# Nanobody mutations against a Streptomyces HEPN domain protein

The target is a SAV-6107-like HEPN domain-containing protein from Streptomyces.

Target sequence: MAIDRLTEAHRCGRLYAALAALERLGEGAHHSLGRPGTRRQVSTEPRKHLTVHLWQAGRYLAAAARRGEGPAAAVVFRQLPDLLPLRRELPGEIRDPAERARFQEGVQEQEAAIGKALAEL

Starting nanobody, numbered sequentially: QVQLVESGGGLVQAGGSLRLSCAASGSFSGIIKMGWYRQAPGKQREVVATSTGGVFIYYADSVKGRFTISRDNDKNTVDLQMNNLKPEDTADYYCRAYIRDPSGTYTHYWGQGTQVTVSS

Backbone model:
Amino acid sequence: MAIDRLTEAHRCGRLYAALAALERLGEGAHHSLGRPGTRRQVSTEPRKHLTVHLWQAGRYLAAAARRGEGPAAAVVFRQLPDLLPLRRELPGEIRDPAERARFQEGVQEQEAAIGKALAEL
Amino acid sequence: QVQLVESGGGLVQAGGSLRLSCAASGSFSGIIKMGWYRQAPGKQREVVATSTGGVFIYYADSVKGRFTISRDNDKNTVDLQMNNLKPEDTADYYCRAYIRDPSGTYTHYWGQGTQVTVSS
């Protein structure tokens, strides 16, 4: 079977959205991942620009807890296992328009899922 | 202890607007979430809109584009601007907040509710 790059791109978009939300809760105004420039970098080269944030997820959770946002951060953090890379590493690049569209769909779907999960908190 | 006080309900014709407000007062160290819920006669209470962590906003599908939630962290208030109201929006509207008390315990609080009636 050919590598399913569309599924990987969609999954990367979901992971990006979850990590951006978690960083925002932990870092507040000092967040970087949710900014448009960083989103563009991740959407084209996720291994290069998203991997460090995956490594930092626990730190963002702890920082959010210190800010009094622990319950909200826990909701987001609990979603991460289903979004982890299916391979050893994130994709090195997201190439064509179809893959990029799938990435953006993943972002939107995960943002909606987070919003709904937080509404139930 | 914490109290939530709603205001702004009333009677309005279809197509009209109302603005609900809810203020939190009492002893607490932080407010995680504030939101609006509603309950029509004979129906279960449902979420209308919530604001979590100061940045995460949720709307029920039935109110998207017509209702806007806004939160003032300095005043500990949450408002719901309701535009283009429909008879099916008729309900008791309740403020709800998820609040960290000074001891570090997280507790949900409800307001007493405010009635919104939309006439056709």

All structures and effects on binding described here were computed, not measured.

## Lysine in place of Phe56, leucine in place of His108

The binder's Phe56, in CDR2, lay against the target's Ala21, Leu25 and Leu118, while His108, in CDR3, grazed Leu121. Predicted affinity fell sharply from the starting design. The mutant could not be placed reliably on the target, perhaps because a charge suited the hydrophobic patch poorly.

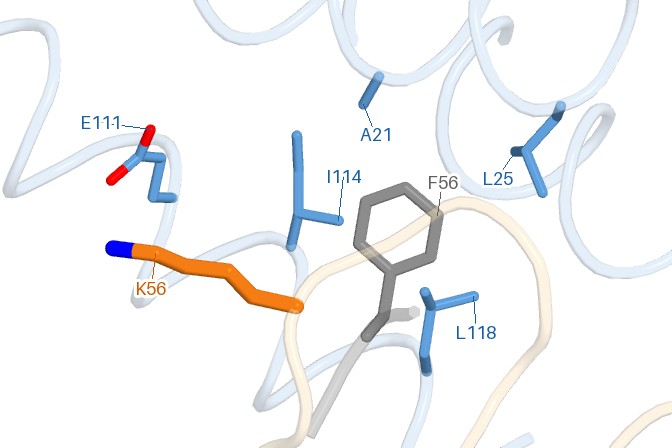
Lysine (orange) in place of Phe56 (gray), with the target's Ala21, Leu25, Ile114 and Leu118 (blue). Each close-up shows one of several predicted models, with close polar atoms joined by dashes; only those that persist from model to model count as bonds in the text.

## Tryptophan in place of Lys33, methionine in place of Phe56

Lys33, in CDR1, hydrogen-bonded to the target backbone at Leu118, Ala119 and Leu121, and Phe56 covered the hydrophobic patch. Predicted binding was weaker. Methionine kept the ring's partners, but tryptophan retained only the bond to Leu118. New backbone bonds from the binder's Tyr37 and His108 apparently did not compensate.

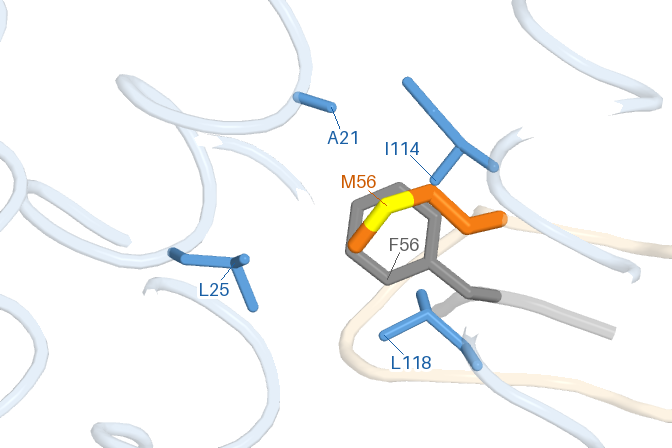
Methionine in place of Phe56, with the target's Ala21, Leu25, Ile114 and Leu118.

## Glycine in place of Val55

Val55, in CDR2, rested against the target's Arg24. Computed binding was essentially unchanged, and the mutation was not kept. Glycine hardly reached Arg24, but the neighboring Gly54 backbone bonded to it and Phe56 met the target's Ile114, plausibly offsetting the loss.

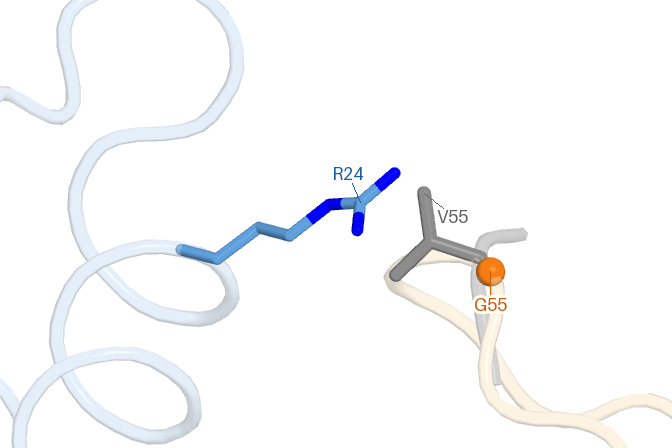
Glycine in place of Val55, beside the target's Arg24.

## Aspartate in place of Thr50, phenylalanine in place of Tyr106

Thr50, in CDR2, touched the target's Ala119, while Tyr106, in CDR3, lay against Pro71 and bonded to the Gly68 backbone. The mutant ranked lower. Phenylalanine, lacking a hydroxyl, lost that bond, aspartate put a charge beside Ala119, and Lys33 lost its bond to Leu118. Either mutation could have been responsible.

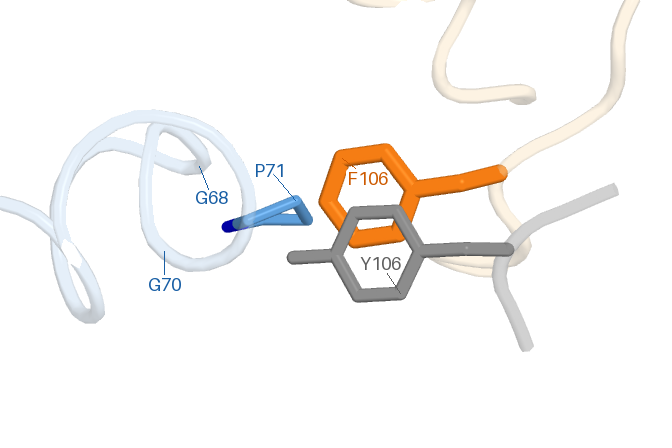
Phenylalanine in place of Tyr106, with the target's Gly68, Gly70 and Pro71.

## Arginine in place of Ile32, asparagine in place of Gly53

Ile32, in CDR1, brushed the target's Gly68, Glu69, Ala72 and Leu121, and Gly53, in CDR2, skimmed Leu25 and Glu69. The pair was predicted to impair binding severely. No dependable complex emerged, so crowding by the larger polar side chains was only a possible explanation.

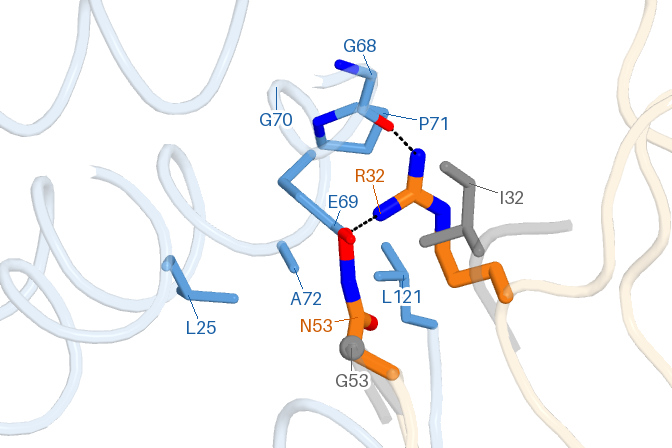
Arginine in place of Ile32 and asparagine in place of Gly53, near the target's Leu25, Glu69 and Leu121.

## Tyrosine in place of Phe56, glutamine in place of Tyr58

Phe56 occupied the hydrophobic patch, and Tyr58, also in CDR2, stretched over the target's Gly115, Lys116 and Ala119. Computed binding dropped steeply, and the mutant's position became uncertain. A hydroxyl among nonpolar residues, the loss of a ring at 58, or both may have been the cause.

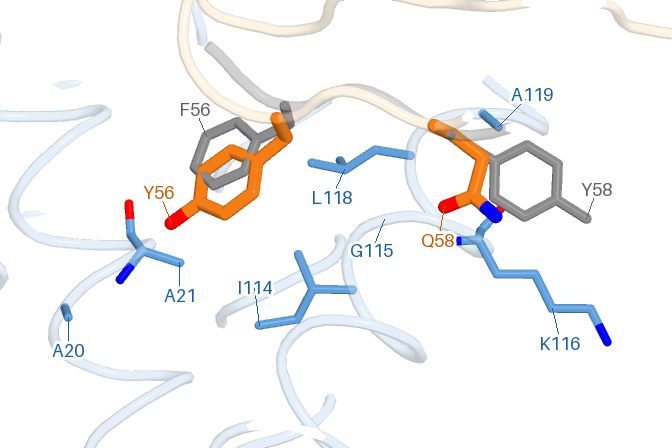
Tyrosine in place of Phe56 and glutamine in place of Tyr58, with the target's Ala21, Gly115, Leu118 and Ala119.

## Histidine in place of Gly30, glycine in place of Val55

Gly30, in CDR1, had no lasting target contact, and Val55 leaned on Arg24. Predicted affinity rose, and this mutant became the working design. Histidine met the target's Gly68 and Glu69 and hydrogen-bonded to the latter. Ile32 settled against Pro71, and Gly54 again bonded to Arg24. Because glycine at 55 had been neutral alone, histidine probably supplied the gain.

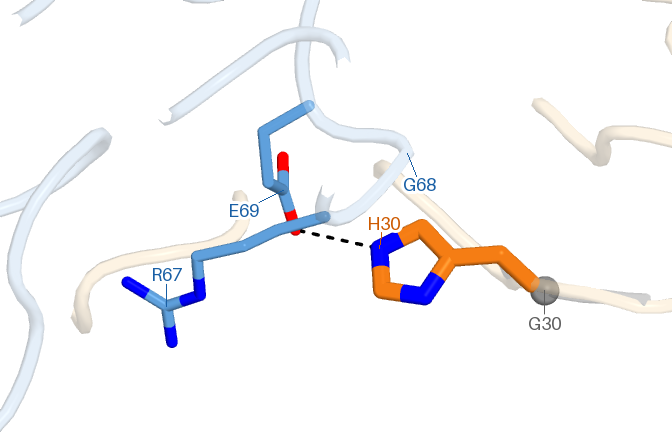
Histidine in place of Gly30, with the target's Arg67, Gly68 and Glu69.

## Phenylalanine in place of Tyr58, proline in place of Arg100

Tyr58 covered the target's Gly115, Lys116 and Ala119, while Arg100, in CDR3, lightly touched Ala65 and Gly68. The mutant ranked below the working design. Phenylalanine preserved the packing, but proline made no persistent contact and Tyr106 lost its bond to Gly68. Proline may have distorted CDR3, though the missing hydroxyl at 58 could also have mattered.

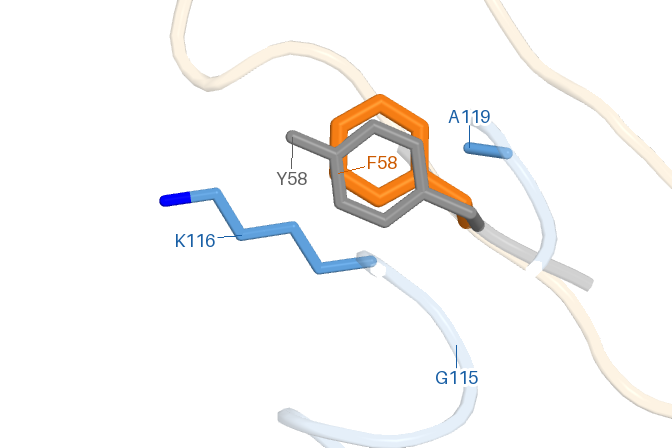
Phenylalanine in place of Tyr58, over the target's Gly115, Lys116 and Ala119.

## Serine in place of Gly53, alanine in place of Gly54

Gly53 sat at the edge of the target's Leu25 and Glu69, and Gly54 bonded to Arg24 through its backbone. Predicted binding was stronger, and both mutations joined the working design. Serine hydrogen-bonded to Glu69, while alanine kept the Arg24 bond and reached Leu25. These small additions seemed to fill spare room, although their separate effects were unknown.

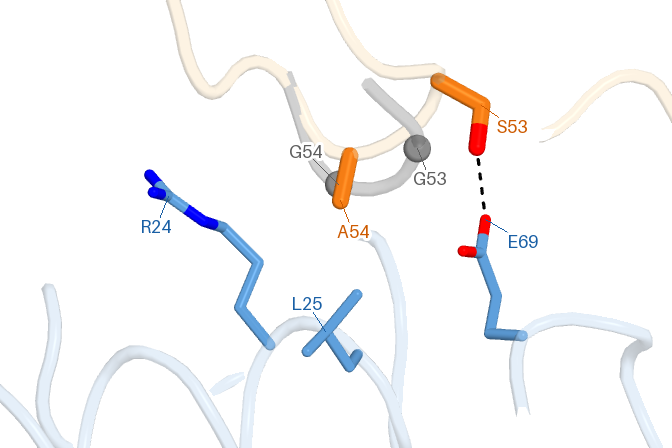
Serine in place of Gly53 and alanine in place of Gly54, with the target's Arg24, Leu25 and Glu69.

## Isoleucine in place of Tyr58

Tyr58 still lay along the target helix at Gly115, Lys116 and Ala119. Computed binding went down. Isoleucine touched the same residues, but Phe56 lost contact with Leu25. A broad tyrosine ring may have covered this surface better than a branched side chain.

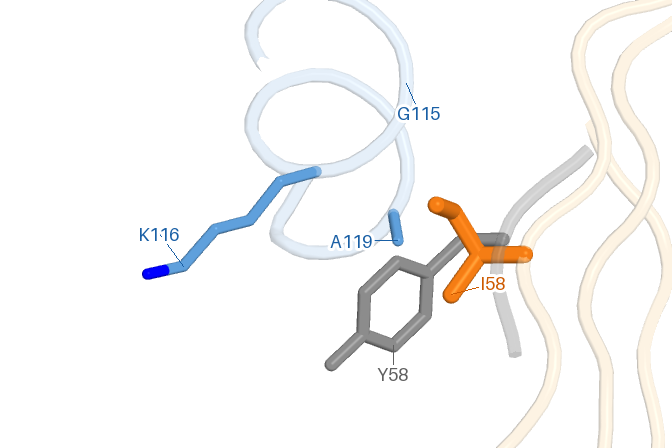
Isoleucine in place of Tyr58, with the target's Gly115, Lys116 and Ala119.

## Valine in place of Thr50

Thr50 abutted the target's Ala119. Predicted affinity held about level, and threonine stayed. The similarly shaped valine kept the contact, suggesting that the hydroxyl was dispensable. Phe56 exchanged Leu25 for Gly115, so losing Leu25 was not necessarily costly.

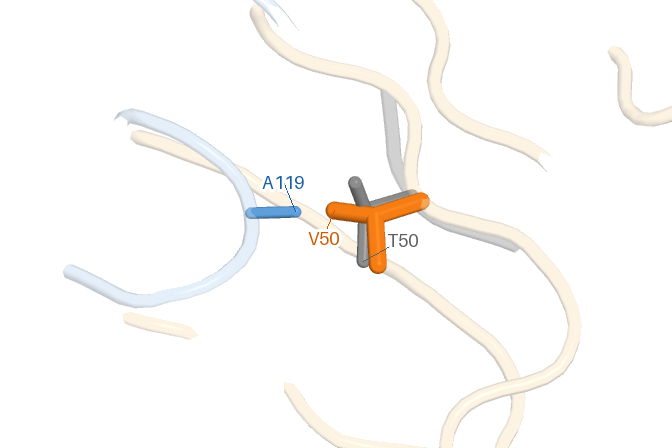
Valine in place of Thr50, beside the target's Ala119.

## Serine in place of Thr50, threonine in place of Tyr58

Both original residues touched the target's Ala119, with Tyr58 also spanning Gly115 and Lys116. Together the mutations were predicted to impair binding. Serine scarcely reached Ala119, and threonine bonded to the Gly115 backbone but left Lys116. The new bond probably could not repay the lost packing.

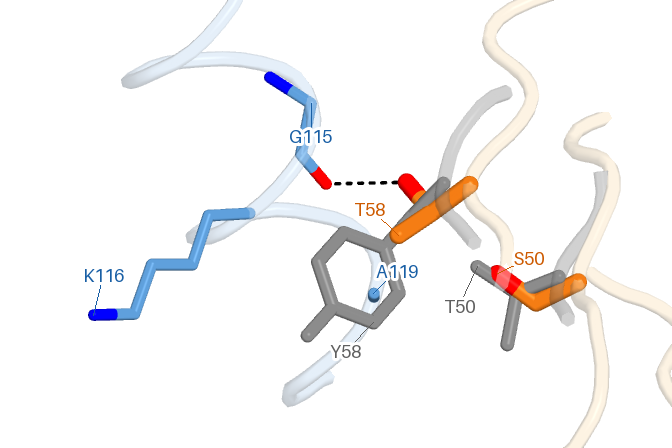
Serine in place of Thr50 and threonine in place of Tyr58, with the target's Gly115, Lys116 and Ala119.

## Isoleucine in place of Phe56, arginine in place of Tyr58

Phe56 by now contacted the target's Ala21, Arg24, Leu25, Ile114 and Leu118, with Tyr58 alongside on the helix. Predicted binding was far weaker. Isoleucine reached only Ile114, and arginine lost Ala119 while bringing a positive charge near Lys116. The binder's Thr50, Ala54 and Tyr98 also lost contacts, suggesting a wider loosening once both rings were gone.

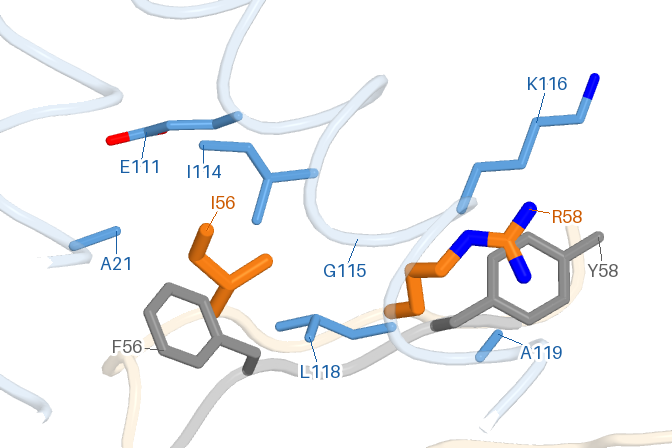
Isoleucine in place of Phe56 and arginine in place of Tyr58, with the target's Ala21, Ile114, Lys116 and Ala119.

## Glutamate in place of Tyr98

Tyr98, in CDR3, bridged the target's Pro71 and Leu121. Predicted affinity fell. Glutamate kept only Leu121, and Tyr106 lost its bond to Gly68. A carboxylate was probably a poor substitute for a ring between these nonpolar residues.

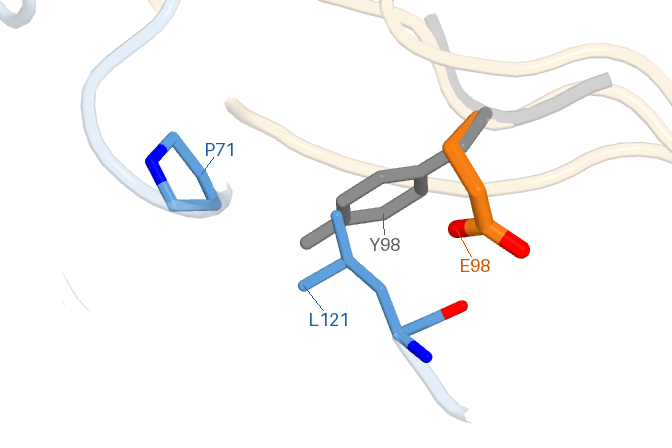
Glutamate in place of Tyr98, with the target's Pro71 and Leu121.

## Leucine in place of Ile32

Ile32 rested on the target's Pro71. Computed binding went up, and leucine was kept. It retained Pro71 and also lay against Glu69, where His30 gave up its packing but still hydrogen-bonded. Branching farther from the backbone may have given a closer fit.

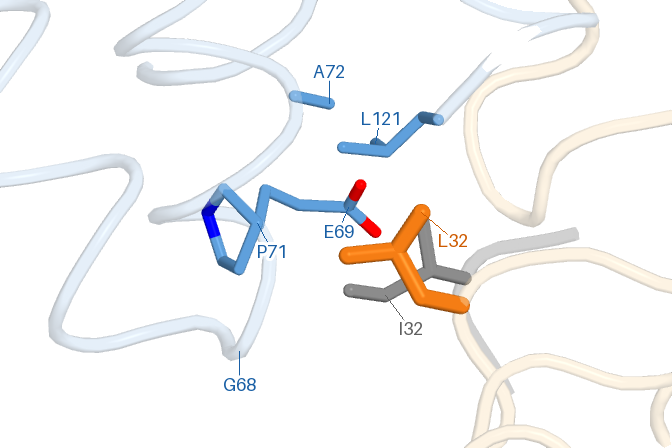
Leucine in place of Ile32, with the target's Gly68, Glu69, Pro71, Ala72 and Leu121.

## The final design

This last mutant was the best overall, ranking far above the start with a confidently predicted interface. It carried His30, Leu32, Ser53, Ala54 and Gly55.

Final sequence: QVQLVESGGGLVQAGGSLRLSCAASGSFSHILKMGWYRQAPGKQREVVATSTSAGFIYYADSVKGRFTISRDNDKNTVDLQMNNLKPEDTADYYCRAYIRDPSGTYTHYWGQGTQVTVSS

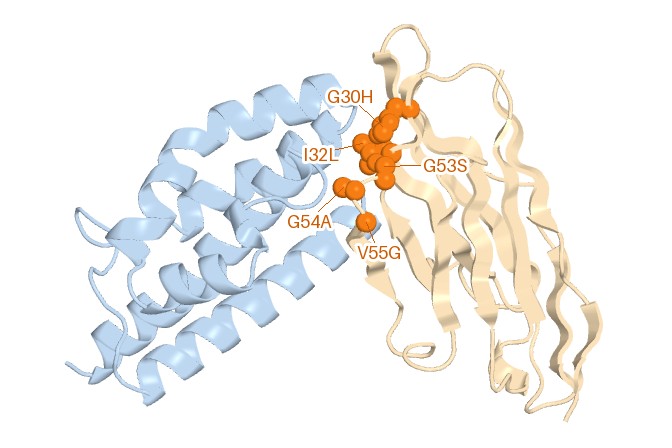
The final complex, with the target pale blue, the binder pale orange and the changed side chains as orange spheres.

## What the target wants

The predictions favored an aromatic core on the binder: Phe56 in the patch around the target's Leu25 and Leu118, Tyr58 along Gly115, Lys116 and Ala119, and Tyr98 and Tyr106 against Pro71. Lys33 and Tyr106 bonded to the target backbone, and position 50 accepted threonine or valine. Phe56, Lys33 and Tyr106 were changed only in paired mutations, so their individual importance was less certain.

Predicted gains came at the margins, with hydrogen-bonding side chains at 30 and 53 facing the target's Glu69, leucine at 32, and small residues at 54 and 55 whose backbones bonded to Arg24. The predictions argued against giving up the rings, putting charges on the nonpolar surfaces, or combining larger polar residues at 32 and 53.